Biochemist: The target is a transcription initiation protein from Actinomycetes, possibly a single domain of it: MPKFLISFPSSAMAGLGEDLEAAAVDSHAVVLDAKRAGVWVFGGAIDESFPPVLVEEDRAVTRGTYPETANIEGGYAIIDAPTFEEALSWAARIAKACRCPQELRVFHDDPQA

The starting nanobody, numbered sequentially along its chain, is: DVQLVESGGGLVQPGGSLRLSCAASGFTFSDYIMSWFRQAPGKEREFIGAIGGSSGSTYYAVSEKGRFTISRDNSKNTLYLQMNSLRPEDTAVYYCAAVHLNPFSWLSDEYDYWGQGTLVTVSS

The predicted pose of the binder on its target:
Amino acid sequence: MPKFLISFPSSAMAGLGEDLEAAAVDSHAVVLDAKRAGVWVFGGAIDESFPPVLVEEDRAVTRGTYPETANIEGGYAIIDAPTFEEALSWAARIAKACRCPQELRVFHDDPQA
Amino acid sequence: DVQLVESGGGLVQPGGSLRLSCAASGFTFSDYIMSWFRQAPGKEREFIGAIGGSSGSTYYAVSEKGRFTISRDNSKNTLYLQMNSLRPEDTAVYYCAAVHLNPFSWLSDEYDYWGQGTLVTVSS
Repeated sequence: MPKFLISFPSSAMAGLGEDLEAAAVDSHAVVLDAKRAGVWVFGGAIDESFPPVLVEEDRAVTRGTYPETANIEGGYAIIDAPTFEEALSWAARIAKACRCPQELRVFHDDPQA
Repeated sequence: DVQLVESGGGLVQPGGSLRLSCAASGFTFSDYIMSWFRQAPGKEREFIGAIGGSSGSTYYAVSEKGRFTISRDNSKNTLYLQMNSLRPEDTAVYYCAAVHLNPFSWLSDEYDYWGQGTLVTVSS
């Protein structure tokens, strides 16, 4: 069964103002619905107080990212869905709850992962 | 330090009404999303609904069917669940739970604090 990545950057929540509390209530509740439906694998927001680091094979650590991933802070969810259509439906529910569009990506179905 | 204490459970006849309370202490009540859950014997815990800290925004689980109303009184640090038209299948232990209104609660199923629960029995 393929896994899907549903995400949005922190900047997509900019300008919600008074709607921010309602979005938090709705998004948290949609997660609980997804868990009850058995599709929820993991979700949360990247902790922006913990700067990203590059880790080498010998555990040497350098602050930073690859250039392509410099701006990925935001909300992330992984779901199990049997079809792309089911994943689309969950992404749409999350988009409504969060008041912003969600990015949807598919992981390769790797049995060793 | 932190306490969530449910009360108001008991025995009630089918078709009756009951109001549950959850008294909160040890944290800033208005900064938290408050929720009700229930757990019937032999079943998994079931989400009933949630209410936002200051806005009063509510969300109810689809299975709820409009018989329950969640409210809060921030001046009393108290969460309420009004249950109407009670049925035998509503028999369960009812729990309140709290999660902070911050970026870490988005897309998360975790709660920071849980009450001990109050038993509601619906039978003749």

Structural biologist: Every structure and every effect on binding here comes from computation, not experiment.

Biochemist: Is the G53P mutant predicted to be a stronger binder?

Structural biologist: No, it is predicted to bind about as well. In the nanobody's CDR2, Gly53 makes a backbone hydrogen bond to Glu21 on a target helix. Proline, which has no backbone NH, rests against Glu21 instead, perhaps an even trade. The starting design remains the current lead.

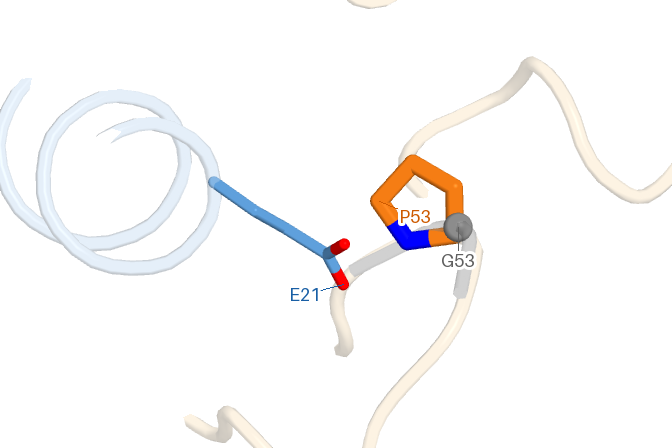
G53P beside target Glu21, with the old side chain in gray, the new one in orange and target residues in blue. Only one of the repeated predictions is pictured each time, with dashes for its possible hydrogen bonds; the discussion ignores those that don't recur across predictions.

Biochemist: How does predicted affinity change with G52E?

Structural biologist: It falls sharply. Gly52 in CDR2 only grazes the target's Glu21 and Val25. The mutant has no reliable modelled pose, but there may simply be too little room for a side chain so near the helix.

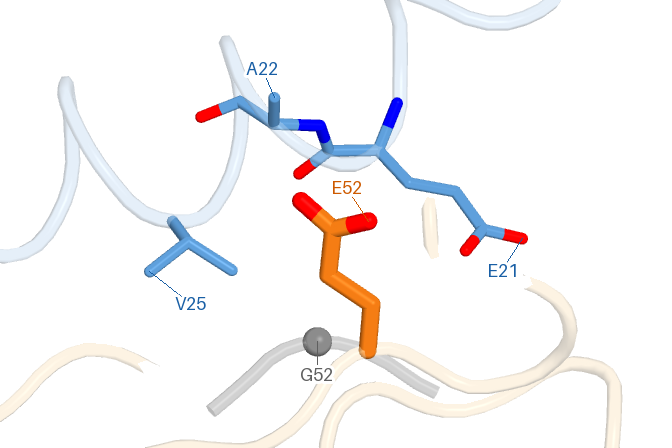
G52E with target Glu21, Ala22 and Val25.

Biochemist: Does the S57T mutant hold on to the target more tightly?

Structural biologist: Seemingly not; its modelled grip stays similar. Serine and threonine at this CDR2 position both lie against target Ala22. The extra methyl group finds no new partner, and the current lead keeps serine.

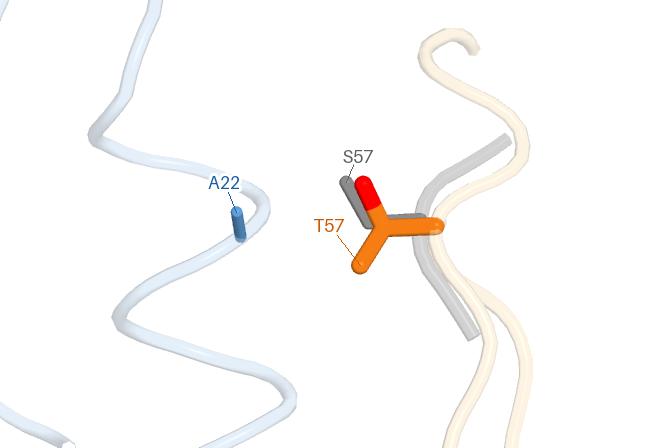
S57T next to target Ala22.

Biochemist: Would you call G53E/Y111D better, worse or a tie?

Structural biologist: Worse, by prediction. In the current lead, Gly53 bonds to target Glu21, while Tyr111 in CDR3 leans on target His28 and hydrogen-bonds to it. The mutant's contacts are uncertain. An acid near Glu21 could be repelled, and aspartate cannot supply an aromatic ring's packing, but neither replacement can be blamed separately.

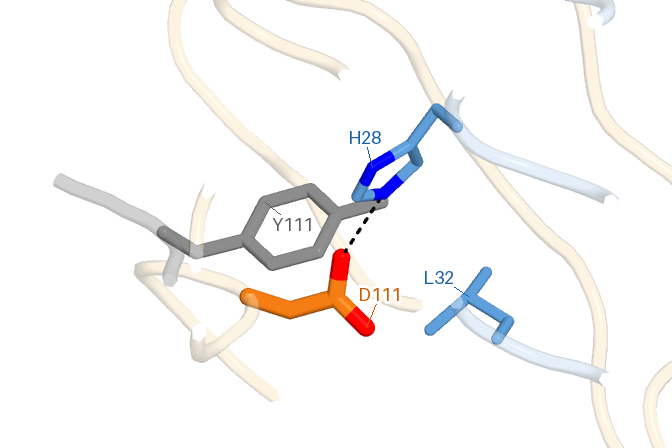
The Y111D replacement with target His28 and Leu32.

Biochemist: Characterise the effect of D109N on binding.

Structural biologist: Very unfavourable: predicted binding suffers greatly. Asp109 in CDR3 sits against the target's helical Lys35 and forms a salt bridge with it. Asparagine is nearly the same size but neutral, so although the mutant cannot be placed with confidence, the lost charge is the likely cause.

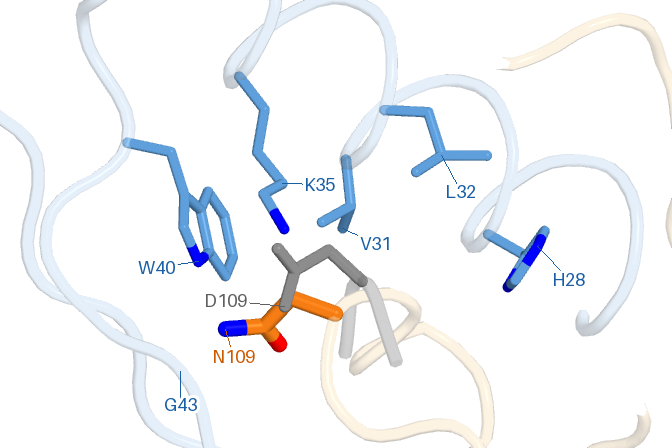
D109N among target His28, Val31, Leu32, Lys35, Trp40 and Gly43.

Biochemist: Is S54R/Y111F expected to bind more strongly?

Structural biologist: No, it is expected to bind about as well. In CDR2, Arg54 keeps the backbone hydrogen bond to target Glu21 but loses the one from serine's hydroxyl. In CDR3, Phe111 gives up tyrosine's hydrogen bond to target His28, yet still touches that residue and also reaches Leu32. The ring may matter more than its hydroxyl, though the replacements could be offsetting each other. Neither is carried forward.

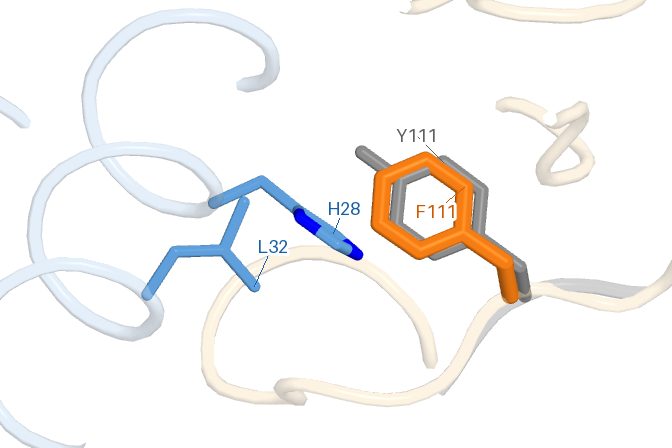
The Y111F replacement with target His28 and Leu32.

Biochemist: Describe the change in predicted affinity from L107D.

Structural biologist: Predicted affinity falls. Leu107 in CDR3 nestles against Phe8, Gly44, Gly75 and Tyr76 on the target's strands, and its backbone hydrogen-bonds to that of Gly44. No dependable pose emerges for aspartate. Burying a charge against this largely nonpolar surface is probably costly.

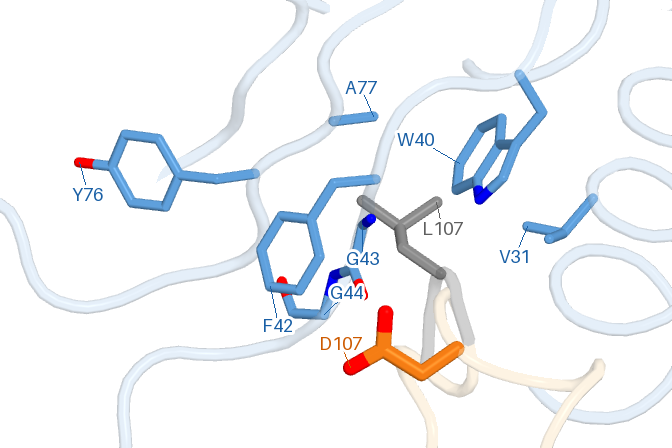
L107D laid onto the current lead's pose, with target Val31, Trp40, Phe42, Gly43, Gly44, Tyr76 and Ala77.

Biochemist: Does W106M give a tighter hold on the target?

Structural biologist: Apparently not; the computed hold is much the same. Trp106 in CDR3 contacts the target's helical residues Met13, Leu20, Ala23 and Ala24. Methionine exchanges Leu20 for Phe8 and keeps the rest, while the neighbouring binder residue Ser105 loses its backbone hydrogen bond to target His28. A flexible hydrophobic chain seems able to stand in for the ring, but tryptophan stays.

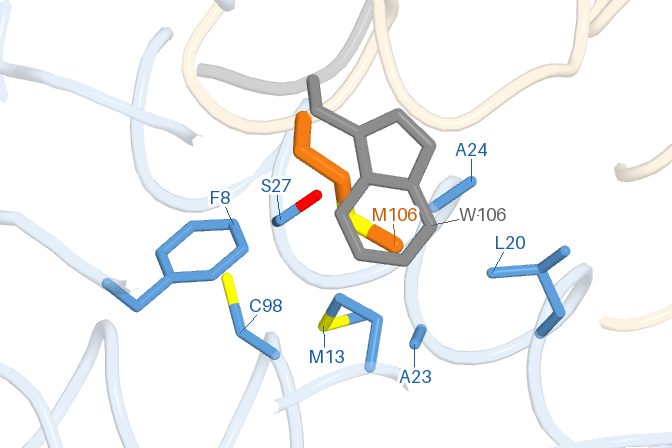
W106M among target Phe8, Met13, Leu20, Ala23, Ala24, Ser27 and Cys98.

Biochemist: Better, worse or a tie for G53R?

Structural biologist: Worse in the predictions. Whether the backbone bond from position 53 to target Glu21 survives is unclear, because the mutant's placement is uncertain. Arginine might seem a natural partner for that glutamate, but opposite charge is evidently not enough. Since proline is tolerated, this spot may accept a compact residue more readily than a long, charged one.

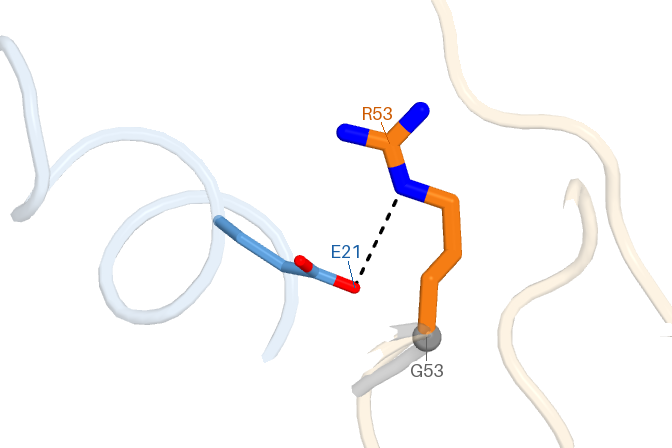
G53R beside target Glu21.

Biochemist: How would you characterise the effect of G52R?

Structural biologist: Strongly unfavourable: modelled binding drops a long way. Glycine's light touch on target Glu21 and Val25 gives way to no trustworthy pose. With glutamate and arginine both faring so badly here, bulk is a likelier explanation than the sign of the charge.

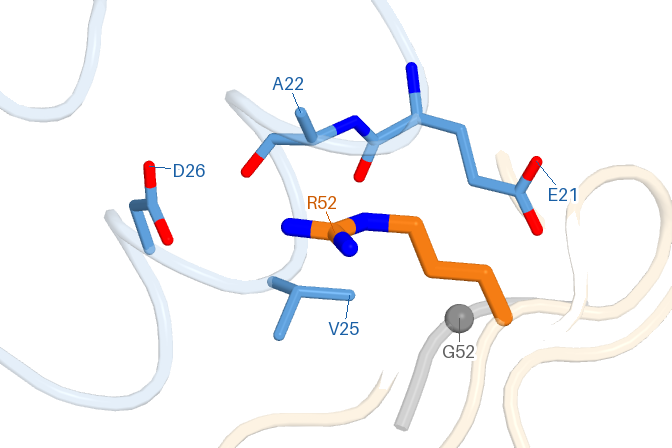
G52R with target Glu21, Ala22, Val25 and Asp26.

Biochemist: Is the S55V mutant a stronger binder?

Structural biologist: Yes, it is predicted to be stronger, and it becomes the current lead. Valine at this CDR2 position loses serine's side-chain hydrogen bond to target Glu21 but retains the backbone bond and the packing. Meanwhile, the backbones of binder Gly56 and Ser57 gain hydrogen bonds to Glu21, and Trp106 gains a backbone-to-backbone bond with target His28. The branched valine may favour a loop shape that cups the glutamate better.

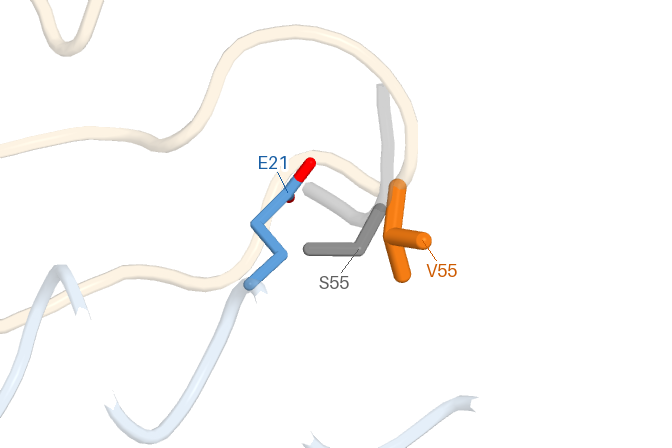
S55V beside target Glu21.

Biochemist: What happens to predicted affinity with W106D?

Structural biologist: It falls steeply. In the current lead, Trp106 lies among target Met13, Leu16, Leu20, Ala23, Ala24, Ser27 and Cys98, with backbone hydrogen bonds to Ser27 and His28. The aspartate mutant cannot be positioned reliably. Given the earlier tolerance of methionine, this pocket appears to need a sizeable hydrophobic side chain, which a short acid cannot provide.

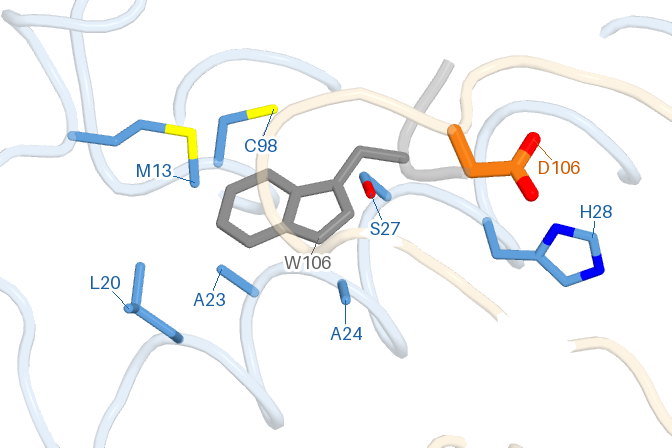
W106D among target Met13, Leu20, Ala23, Ala24, Ser27, His28 and Cys98.

Biochemist: Does the Y59N/S105R mutant grip the target more tightly?

Structural biologist: Seemingly yes, as modelled, and both replacements join the current lead. In CDR2, Asn59 stays against target Ala29 but hydrogen-bonds to Asp26, whereas the longer tyrosine reaches Asp33. In CDR3, Arg105 keeps serine's backbone bond to target His28. Elsewhere, binder Trp106 loses its backbone bonds to Ser27 and His28, and Leu107 loses its bond to Gly44. These contacts don't readily explain the gain, and neither replacement can take the credit alone.

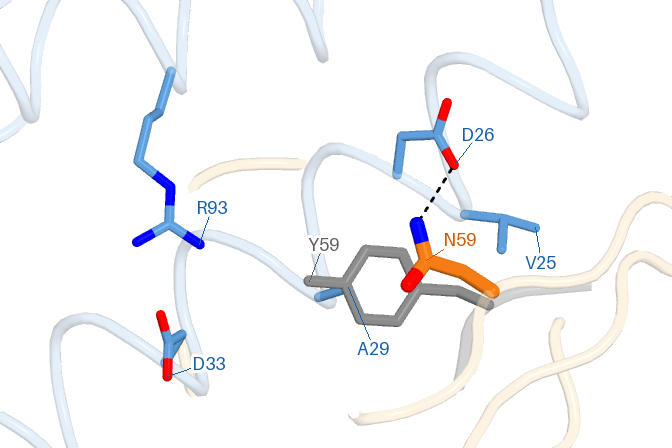
The Y59N replacement with target Val25, Asp26, Ala29, Asp33 and Arg93.

Biochemist: Which tag fits L101E: better, worse or tie?

Structural biologist: Better, by prediction, so it is carried forward. Leu101 in CDR3 rests against target Glu21 and Ala24. Glutamate gives up that packing and puts a negative charge near Glu21, which would ordinarily be unfavourable. Binder Ser57 does gain a side-chain hydrogen bond and packing with Glu21, so the benefit may be indirect. Glu101's own contacts do not account for it.

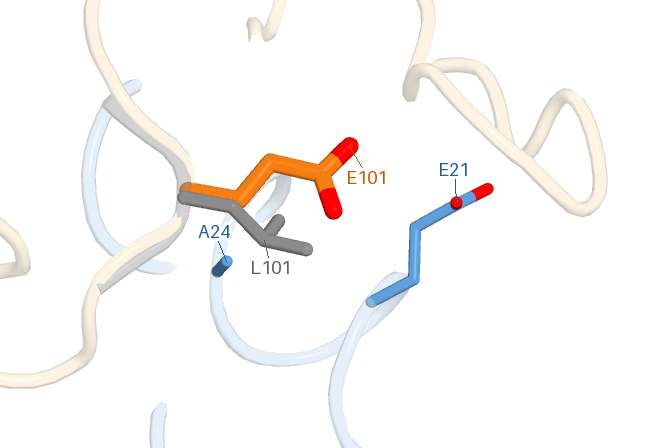
L101E with target Glu21 and Ala24.

Biochemist: Characterise what I33V does to binding.

Structural biologist: Neutral: predicted binding is essentially unaltered. Valine in CDR1 covers target Ala24 and Val25, as isoleucine does. Binder Glu101 picks up contact with Ala24, while Val55 stops packing against Glu21. Either branched hydrophobic residue seems to suit this face of the helix, and the current lead retains Ile33.

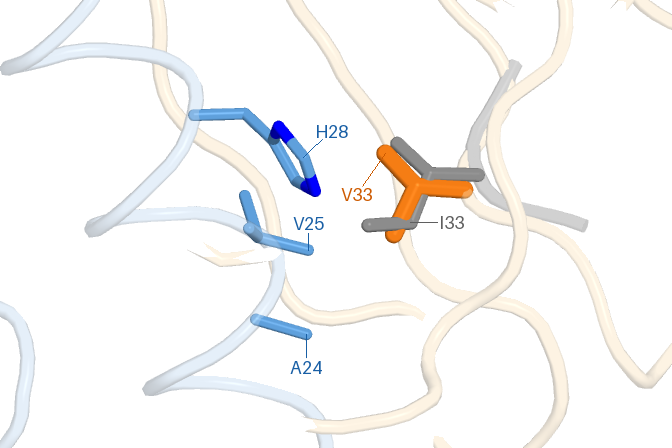
I33V with target Ala24, Val25 and His28.

Biochemist: Does G56H make a stronger binder?

Structural biologist: No, its computed binding is about the same, and it is not kept. Histidine preserves this CDR2 position's backbone hydrogen bond to target Glu21, an interaction that needs no particular side chain. Binder Ser54 and Ser57 lose their side-chain bonds to Glu21, and Ser57 its packing there, so those contacts may be dispensable.

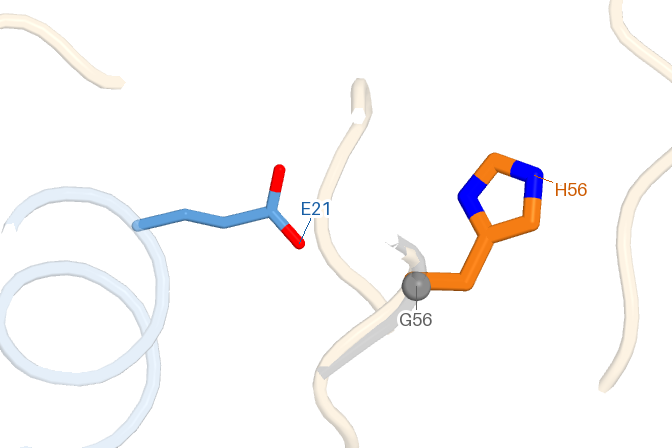
G56H beside target Glu21.

Biochemist: Which design ranks highest overall?

Structural biologist: S55V/Y59N/L101E/S105R, which is predicted to bind far better than the start, with moderate confidence in its modelled interface. Its sequence is: DVQLVESGGGLVQPGGSLRLSCAASGFTFSDYIMSWFRQAPGKEREFIGAIGGSVGSTNYAVSEKGRFTISRDNSKNTLYLQMNSLRPEDTAVYYCAAVHENPFRWLSDEYDYWGQGTLVTVSS

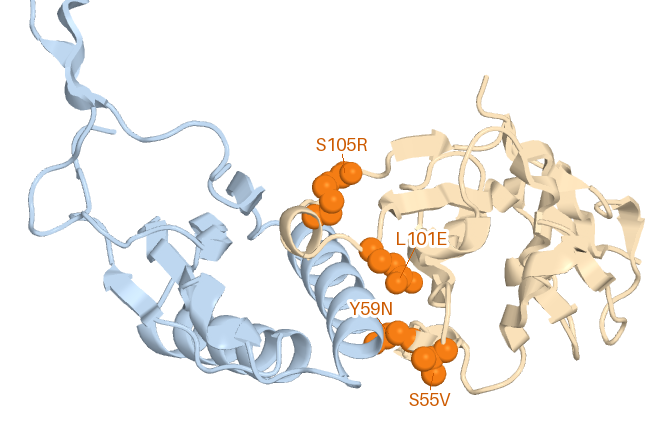
The whole final complex, with the target in pale blue, the binder in pale orange and the side chains that differ from the start as orange spheres.

Biochemist: What does this target want from a binder?

Structural biologist: The predictions favour a CDR2 whose backbone, from positions 53 to 57, hydrogen-bonds to target Glu21, with valine preferred to serine at 55 and glycine kept at 52. In CDR3, they favour a large hydrophobic residue at 106, tryptophan or methionine, for the pocket by target Met13, Ala23 and Ala24. They also favour leucine at 107 against the target's strands and aspartate at 109 for the salt bridge to Lys35.

Around that core, isoleucine or valine suits binder position 33, and an aromatic ring seems to suit 111. Asn59 and Arg105 are supported only as a pair, and Glu101 is favoured for reasons that remain unclear.

The predictions argue against long, charged side chains at 52 or 53, aspartate in the hydrophobic sites at 106 and 107, and removing the charge at 109.